The target is desulfoferrodoxin, from bacteria.

Target sequence: MKKFYRCDHCGIIVGVVEEGGGTLICCGEPMRALEANTTDAAQEKHVPVVEVNGSLVTVTVGSVAHPMLEEHHIAWIALETDQGMQRKVLAPTGEPKAVFALTEGEKPVAAYEYCNLHGLWKKEL

Starting minibinder: GRRERARFEEDENGRIRFAELEYVDENGRRKRARFYSSMTKEEMREQLEELAREYPAFARSYRFFLRELGIKPP

Predicted structure:
């Protein structure tokens, strides 16, 4: 089971909190699993860049500027750790950057971003 | 007022750290594109060219944005 699924009819995206054996249905159809790093688009504009400074993890999208427009933007950034996941929503014309705080002993594992046109992108840590 | 506006921040080396580009689409709606990453002017020109290819309404303001950002046209 993947971490994120989308309904292409209504646009809902869900995150899987706990794995199961079932099929996710929305609008009468199976939801599409979001596969990271598979869309044909500029990797340097989409793969998250991650900086760890003490307990703060800064995720910026990407190493080359991604434009931020209402029609084409980074919608959210998520950080996966060994203890869970955090997600922060971005304004469509805002900075495509998020800062996450870790608790003691918590280790970052992967960063994700979702582009409204180019899908899910991931950086393993 | 003006149909197009550009606002940007430039460092000592001529890199653009932030740009906000406002234009009007074919329906008269105000649109805004923003860039938040440090770029050379050549990198910025490439970004503007890409937007101009993707959005015809942006393309009409492309030369204005080059002038306001101090970027020589190709």
């Amino acid at each position: 089971m993947k971490k994120f699924y989308r309904c292409d009819h209504c646009g809902i995206i869900v995150g899987v909190v706990e794995e199961g054996g079932g099929t996710l249905i929305c609008c009468g159809e199976p939801m599409r699993a979001l596969e990271a790093n598979t869309t044909d688009a500029a990797q340097e504009k989409h793969v998250p860049v991650v900086e760890v400074n003490g307990s703060l993890v800064t995720v910026t999208v990407g190493s080359v500027a991604h434009p931020m427009l209402e029609e084409h933007h980074i919608a959210w950034i998520a950080l996966e750790t060994d203890q869970g996941m955090q997600r922060k929503v971005l304004a469509p014309t805002g900075e495509p950057k998020a800062v996450f705080a870790l608790t003691e002993g918590e280790k970052p594992v992967a960063a994700y971003e979702y582009c409204n046109l180019h899908g899910l992108w991931k950086k393993e840590l | 007022g003006r149909r197009e506006r550009a606002r940007f921040e430039e460092d000592e080396n001529g890199r653009i750290r932030f740009a906000e580009l406002e234009y009007v689409d074919e329906n008269g709606r105000r649109k805004r594109a923003r860039f938040y990453s440090s770029m050379t002017k050549e990198e910025m020109r490439e970004q503007l060219e890409e937007l101009a290819r993707e959005y015809p309404a942006f393309a009409r303001s492309y030369r204005f944005f080059l002038r306001e950002l101090g970027i020589k046209p190709p």

All structures and binding effects described here are predicted by computation, and none has been measured.

We begin with M39V, in a binder loop, and predicted binding is reduced. M39 rests against A65 of the target, and a short, branched valine may not reach that far. The variant cannot be placed reliably on the target, so this is an inference from the starting complex, which remains the parent sequence.

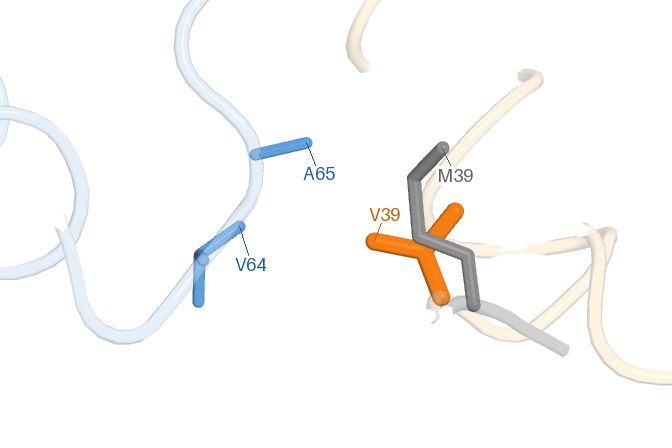
M39V beside target V64 and A65, with the old side chain in gray, the new one in orange and the target residues in blue. Only one of the repeated predictions is pictured each time, with dashes for its possible hydrogen bonds; the text counts only contacts that most of the models share.

In the next round, R34P with E50D is predicted to weaken binding. R34, on the binder's third strand, forms a backbone-to-backbone hydrogen bond with target M68, lies against T93 and hydrogen-bonds to its backbone. Proline lacks an amide hydrogen and suits strands poorly, while the shorter aspartate could strain the salt bridge from E50, on the first helix, to target K45. Without a dependable model of the complex, either is plausible.

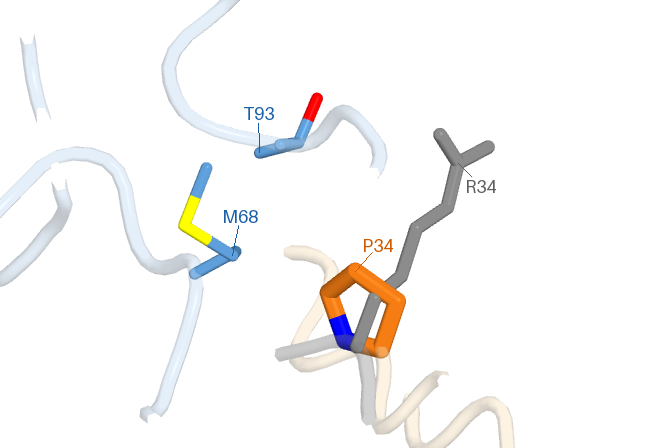
R34P with target M68 and T93.

With R32E, computed binding goes down sharply, and no convincing binding mode emerges. This third-strand arginine only grazes target M68, L69 and T93, so its contacts do not explain the drop. Reversing its charge may be unfavorable near the acidic E70 and E71 of the target.

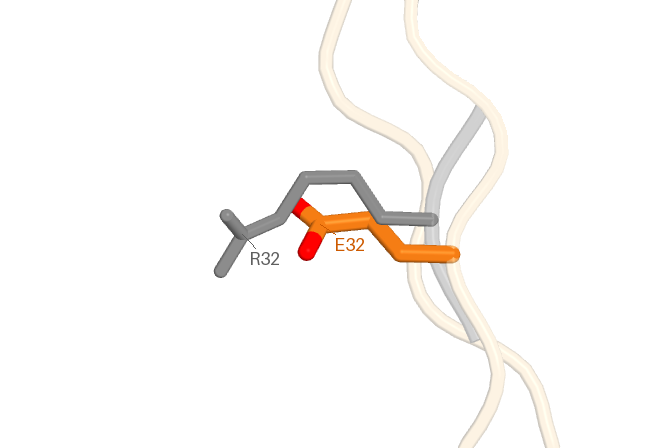
R32E, with no target residue near enough to be drawn.

F35I, S37A and L51N together greatly reduce predicted binding. In the parent sequence, F35 on the third strand covers target P67, S37 in the following loop meets A65, and L51 on the helix contacts L69. The new arrangement is uncertain, but losing an aromatic ring and putting a polar amide against a leucine could both erode hydrophobic packing.

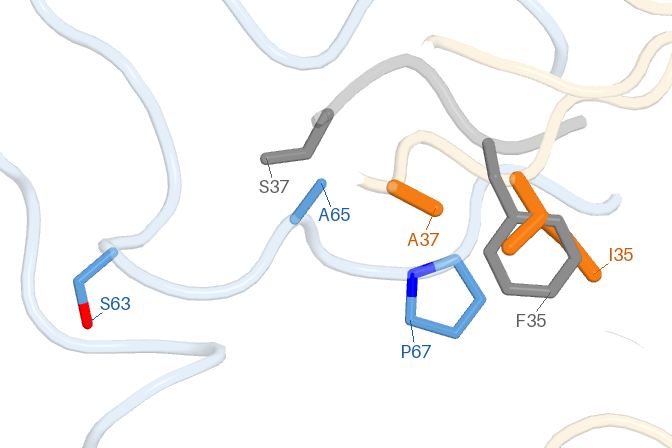
F35I and S37A near target S63, A65 and P67.

Next come A33S, R34N and Q47M, and computed binding falls a long way, leaving the binder without a settled position. Serine adds polarity where A33 touches target L69, asparagine has less reach than R34 toward T93, and methionine cannot reproduce the hydrogen bonds from the helix residue Q47 to target K45 and the A65 backbone. Their individual costs cannot be separated.

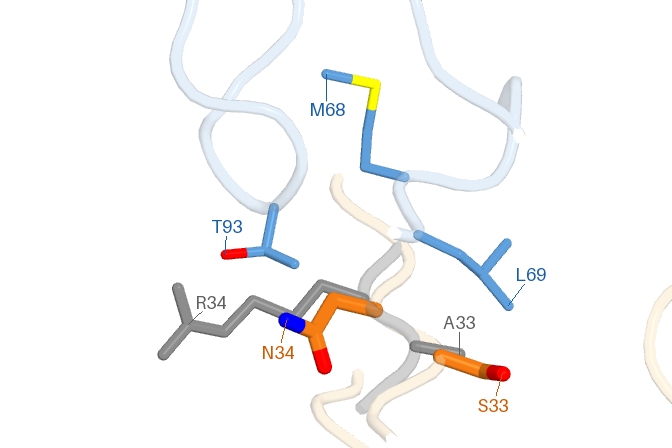
R34N and A33S, overlaid on the parent's pose, with target M68, L69 and T93.

Combining R34I, Q47D and E50W is predicted to weaken binding. Isoleucine has no polar group to offer target T93, aspartate is shorter than Q47 and cannot donate a side-chain hydrogen bond, and tryptophan removes the charge that pairs with target K45. Those polar losses are a reasonable guess, since the docking is unresolved.

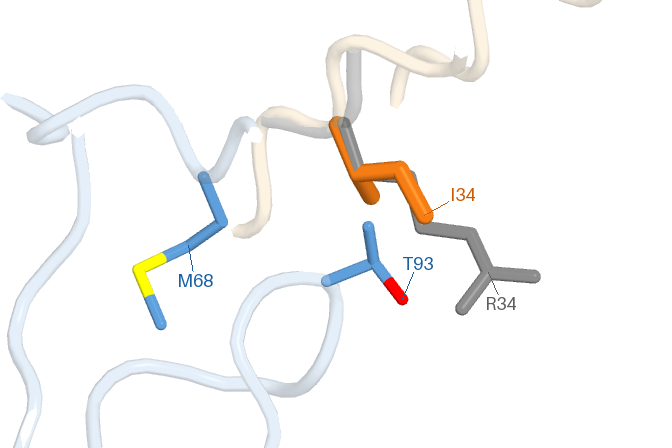
R34I next to target M68 and T93.

For Y36I with E54L, predicted binding is much reduced. Y36, on the third strand, spreads across target M68 and the T93–P96 loop and hydrogen-bonds to the T93 backbone, whereas E54 on the helix merely brushes target H72 and L117. Losing the broad ring seems the likelier problem, though there is no trustworthy complex to check.

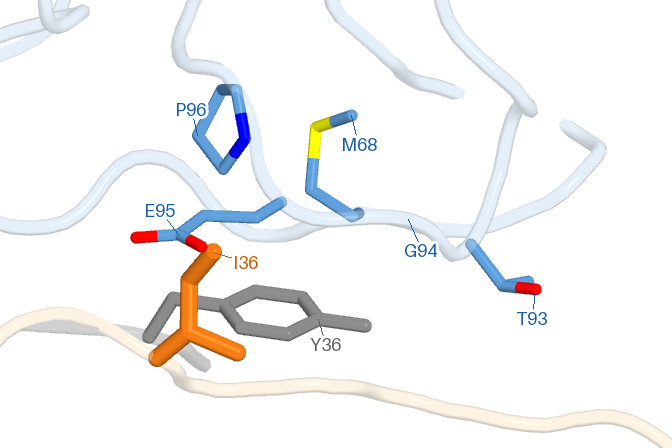
Y36I, superimposed on the parent's pose, with target M68, T93, G94, E95 and P96.

The round with R32M, E54A and Y55Q sends computed binding steeply down. The first two mutations remove charges at the edge of the interface, and the third replaces a loop tyrosine that lies against target L69 and E71. With the variant's placement in doubt, no single mutation can be blamed.

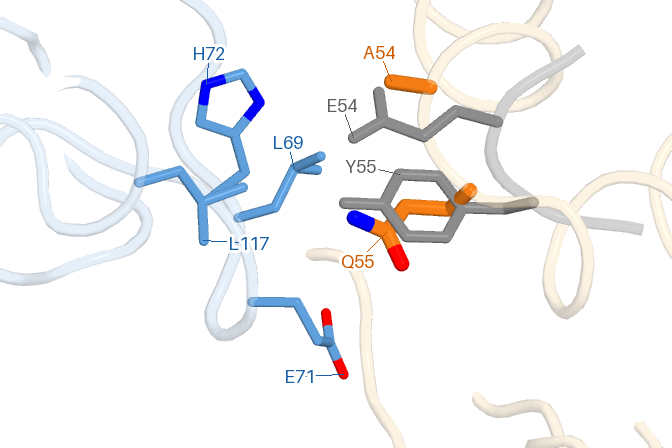
Y55Q and E54A with target L69, E71, H72 and L117.

F35M on its own is predicted to weaken binding. Methionine is still hydrophobic, but it lacks the flat face that phenylalanine presents to target P67. Aromatic rings stack well on proline, so shape probably matters here, although the new contacts cannot be read reliably.

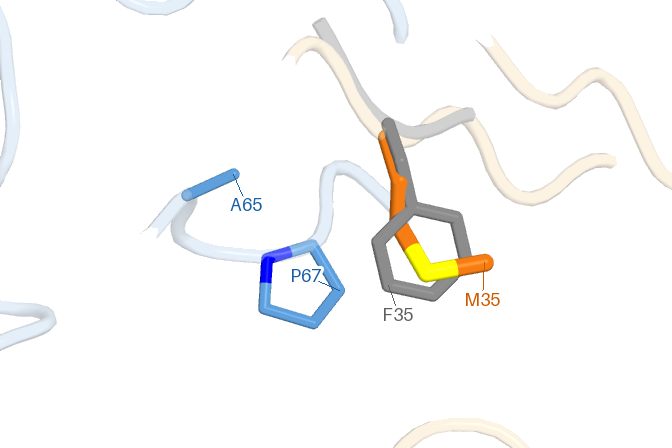
F35M near target A65 and P67.

With Y36H alone, computed binding goes down and the binder finds no clear seat. Histidine keeps a ring, but a smaller, more polar one, which presumably covers less of target M68 and the T93–P96 loop.

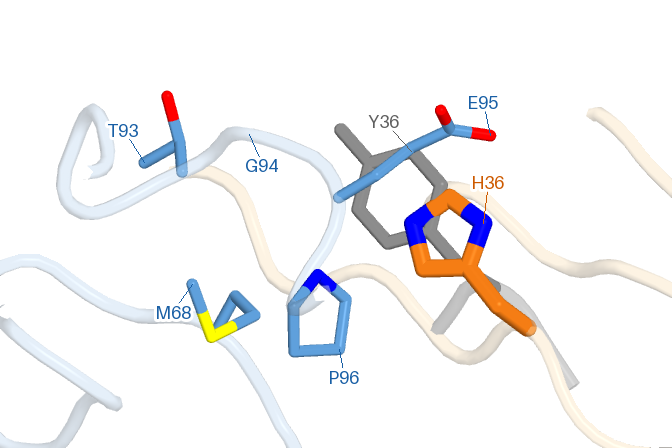
Y36H with target M68, T93, G94, E95 and P96.

Predicted binding is reduced by Y36R, Q47E and E50L. Arginine might in principle pair with target E95, and the new glutamate with K45, but no well-defined complex supports either idea. The set gives up the ring at 36, the hydrogen-bond donor at 47 and the existing salt bridge at 50.

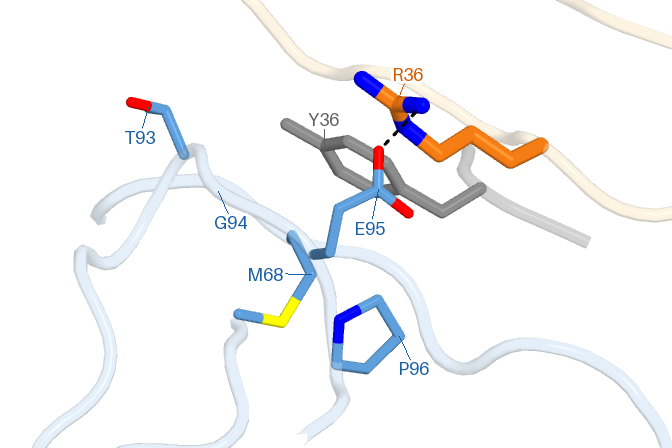
Y36R beside target M68, T93, G94, E95 and P96.

R32E, Y36R and L51W are together predicted to weaken binding severely, again without a credible pose. R32E was very costly by itself and could account for this. The missing tyrosine, or crowding by tryptophan at target L69, may also contribute. The parent sequence is still the starting design.

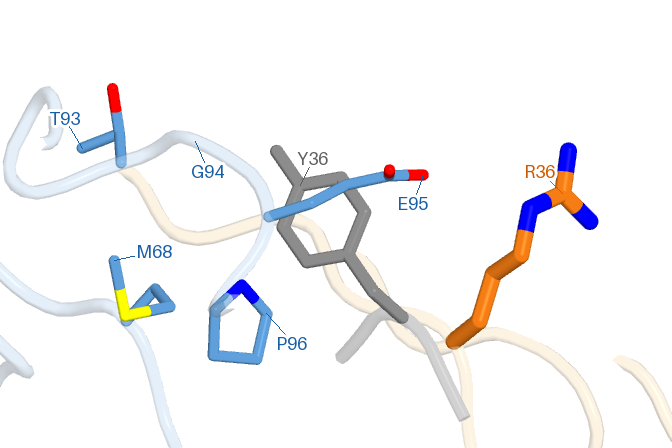
Y36R amid target M68, T93, G94, E95 and P96.

With Y55L, computed binding goes up substantially. Leucine keeps the contact with target E71 but gives up L69. Binder Y23, on the second strand, now lies against L69 and hydrogen-bonds to E71, while binder K31 adds a salt bridge with E70 to its existing one with E71. The smaller side chain seems to let this target loop settle against the binder's sheet. This variant becomes the parent sequence.

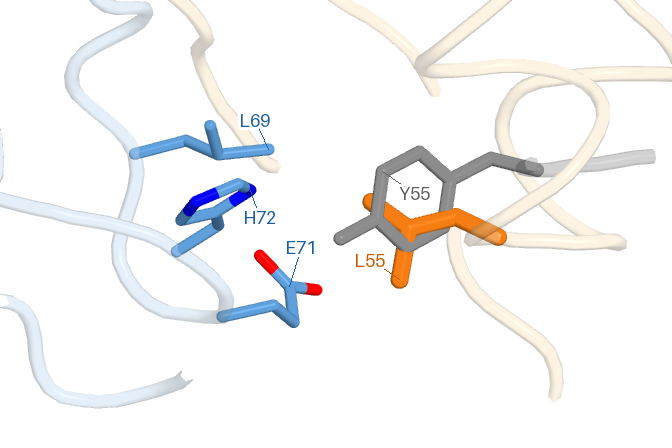
Y55L with target L69, E71 and H72.

Adding A19V, F35W and Y36W improves predicted binding. V19, on the second strand, makes no lasting target contact, just like the alanine before it. W35 stays on target P67. W36 lies across G94, E95 and P96 and hydrogen-bonds to the T93 and G94 backbones, though it loses the packing against M68 and T93, and binder R34 loses its hydrogen bond to T93. Larger rings plausibly suit these proline-containing surfaces, but no mutation is isolated. All three are carried forward.

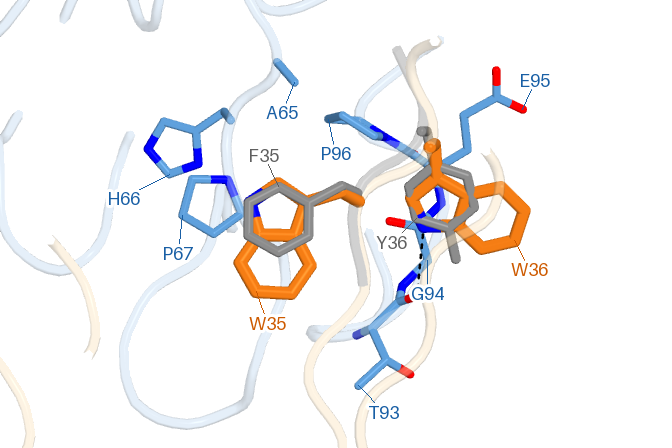
Y36W and F35W with target A65, H66, P67, T93, G94, E95 and P96.

R30L with S37G is predicted to strengthen binding. Position 30, on the third strand, has no persistent target contact either way, and glycine gives up the serine's contact with target A65. The neighbors rearrange: W35 reaches A65, W36 picks up M68 while shedding its hydrogen bonds to T93 and G94, and R34 recovers its bond to the T93 backbone. Glycine may give the tryptophans room to settle, though L30 could help indirectly. Both mutations join the parent sequence.

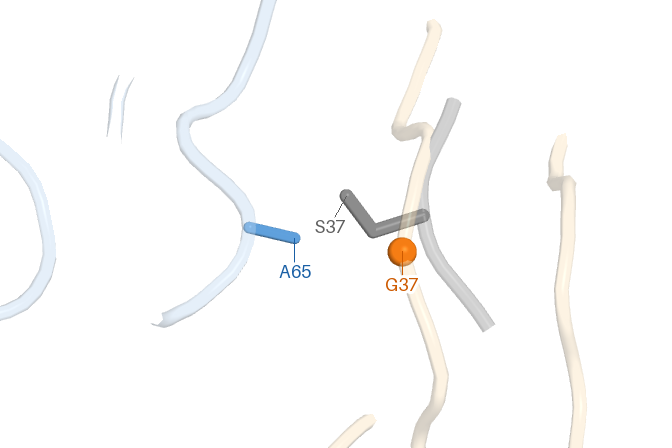
S37G beside target A65.

When R34N is paired with the reversion L55Y, computed binding drops markedly. N34 keeps the hydrogen bonds to target M68 and T93 but no longer lies against T93, which binder R32 now touches. Y55 still meets target E71, yet binder Y23 loses both L69 and E71. Easing a like-charge approach between binder D25 and target E71 does not compensate. The pattern mirrors Y55L, suggesting that tyrosine obstructs the Y23 contacts, though N34 may share the cost.

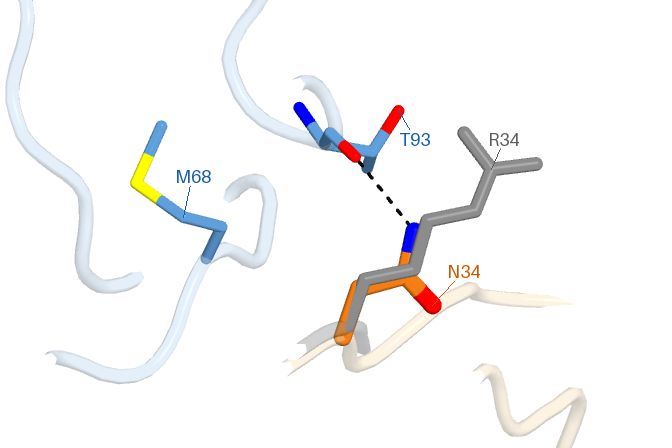
R34N with target M68 and T93.

After R34V and M39W, predicted binding is strongly reduced. V34 keeps the backbone pairing with target M68 and the packing on T93, but loses the hydrogen bond to T93. W39 touches target V64 as well as A65, binder R32 engages T93, and W36 hydrogen-bonds to the G94 backbone. Meanwhile W35 comes off A65, and W36 off M68 and T93. The new contacts appear to be a poor trade for well-seated rings at 35 and 36.

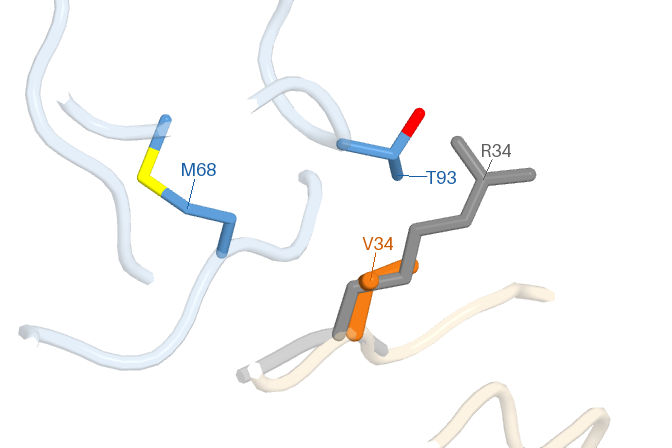
R34V near target M68 and T93.

R34Q with W36L is predicted to weaken binding considerably. Q34 keeps the pairing with target M68 and hydrogen-bonds to the T93 and G94 backbones, but no longer packs against T93. L36 touches only E95, where tryptophan spanned M68 and the T93–P96 loop, and binder M39 loses target A65. The likely lesson is that polar contacts do not replace that broad packing.

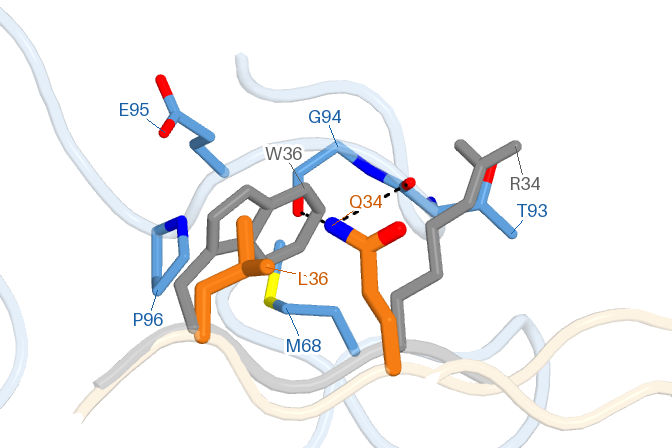
R34Q and W36L with target M68, T93, G94, E95 and P96.

The best design overall carries A19V, R30L, F35W, Y36W, S37G and Y55L. Its modelled interface is well defined, and its predicted binding is greatly improved over the start.

Final sequence: GRRERARFEEDENGRIRFVELEYVDENGRLKRARWWGSMTKEEMREQLEELARELPAFARSYRFFLRELGIKPP

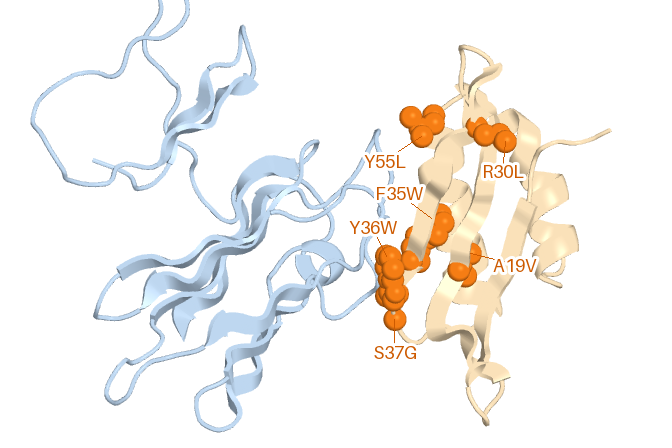
The final complex, with the target in pale blue, the binder in pale orange and the side chains changed from the start as orange spheres.

For this target, the predictions favor a binder strand that pairs with the M68 backbone and presents large aromatics: W35 against target A65 and P67, and W36 across M68 and the T93–P96 loop. Arginine is preferred at 34, where it both packs against and hydrogen-bonds to T93, although its replacements were only tried alongside other mutations. Methionine suits position 39 against A65, and glycine fits at 37.

Around target L69, the predictions favor hydrophobic contact from binder A33, L51 and Y23, with leucine at 55, the clearest single gain. Polar partners complete the interface: binder K31 for target E70 and E71, Y23 for E71, Q47 and E50 for K45, and E54 for H72. They argue against glutamate at 32, tyrosine at 55, valine at 39, and smaller or non-aromatic side chains at 35 and 36.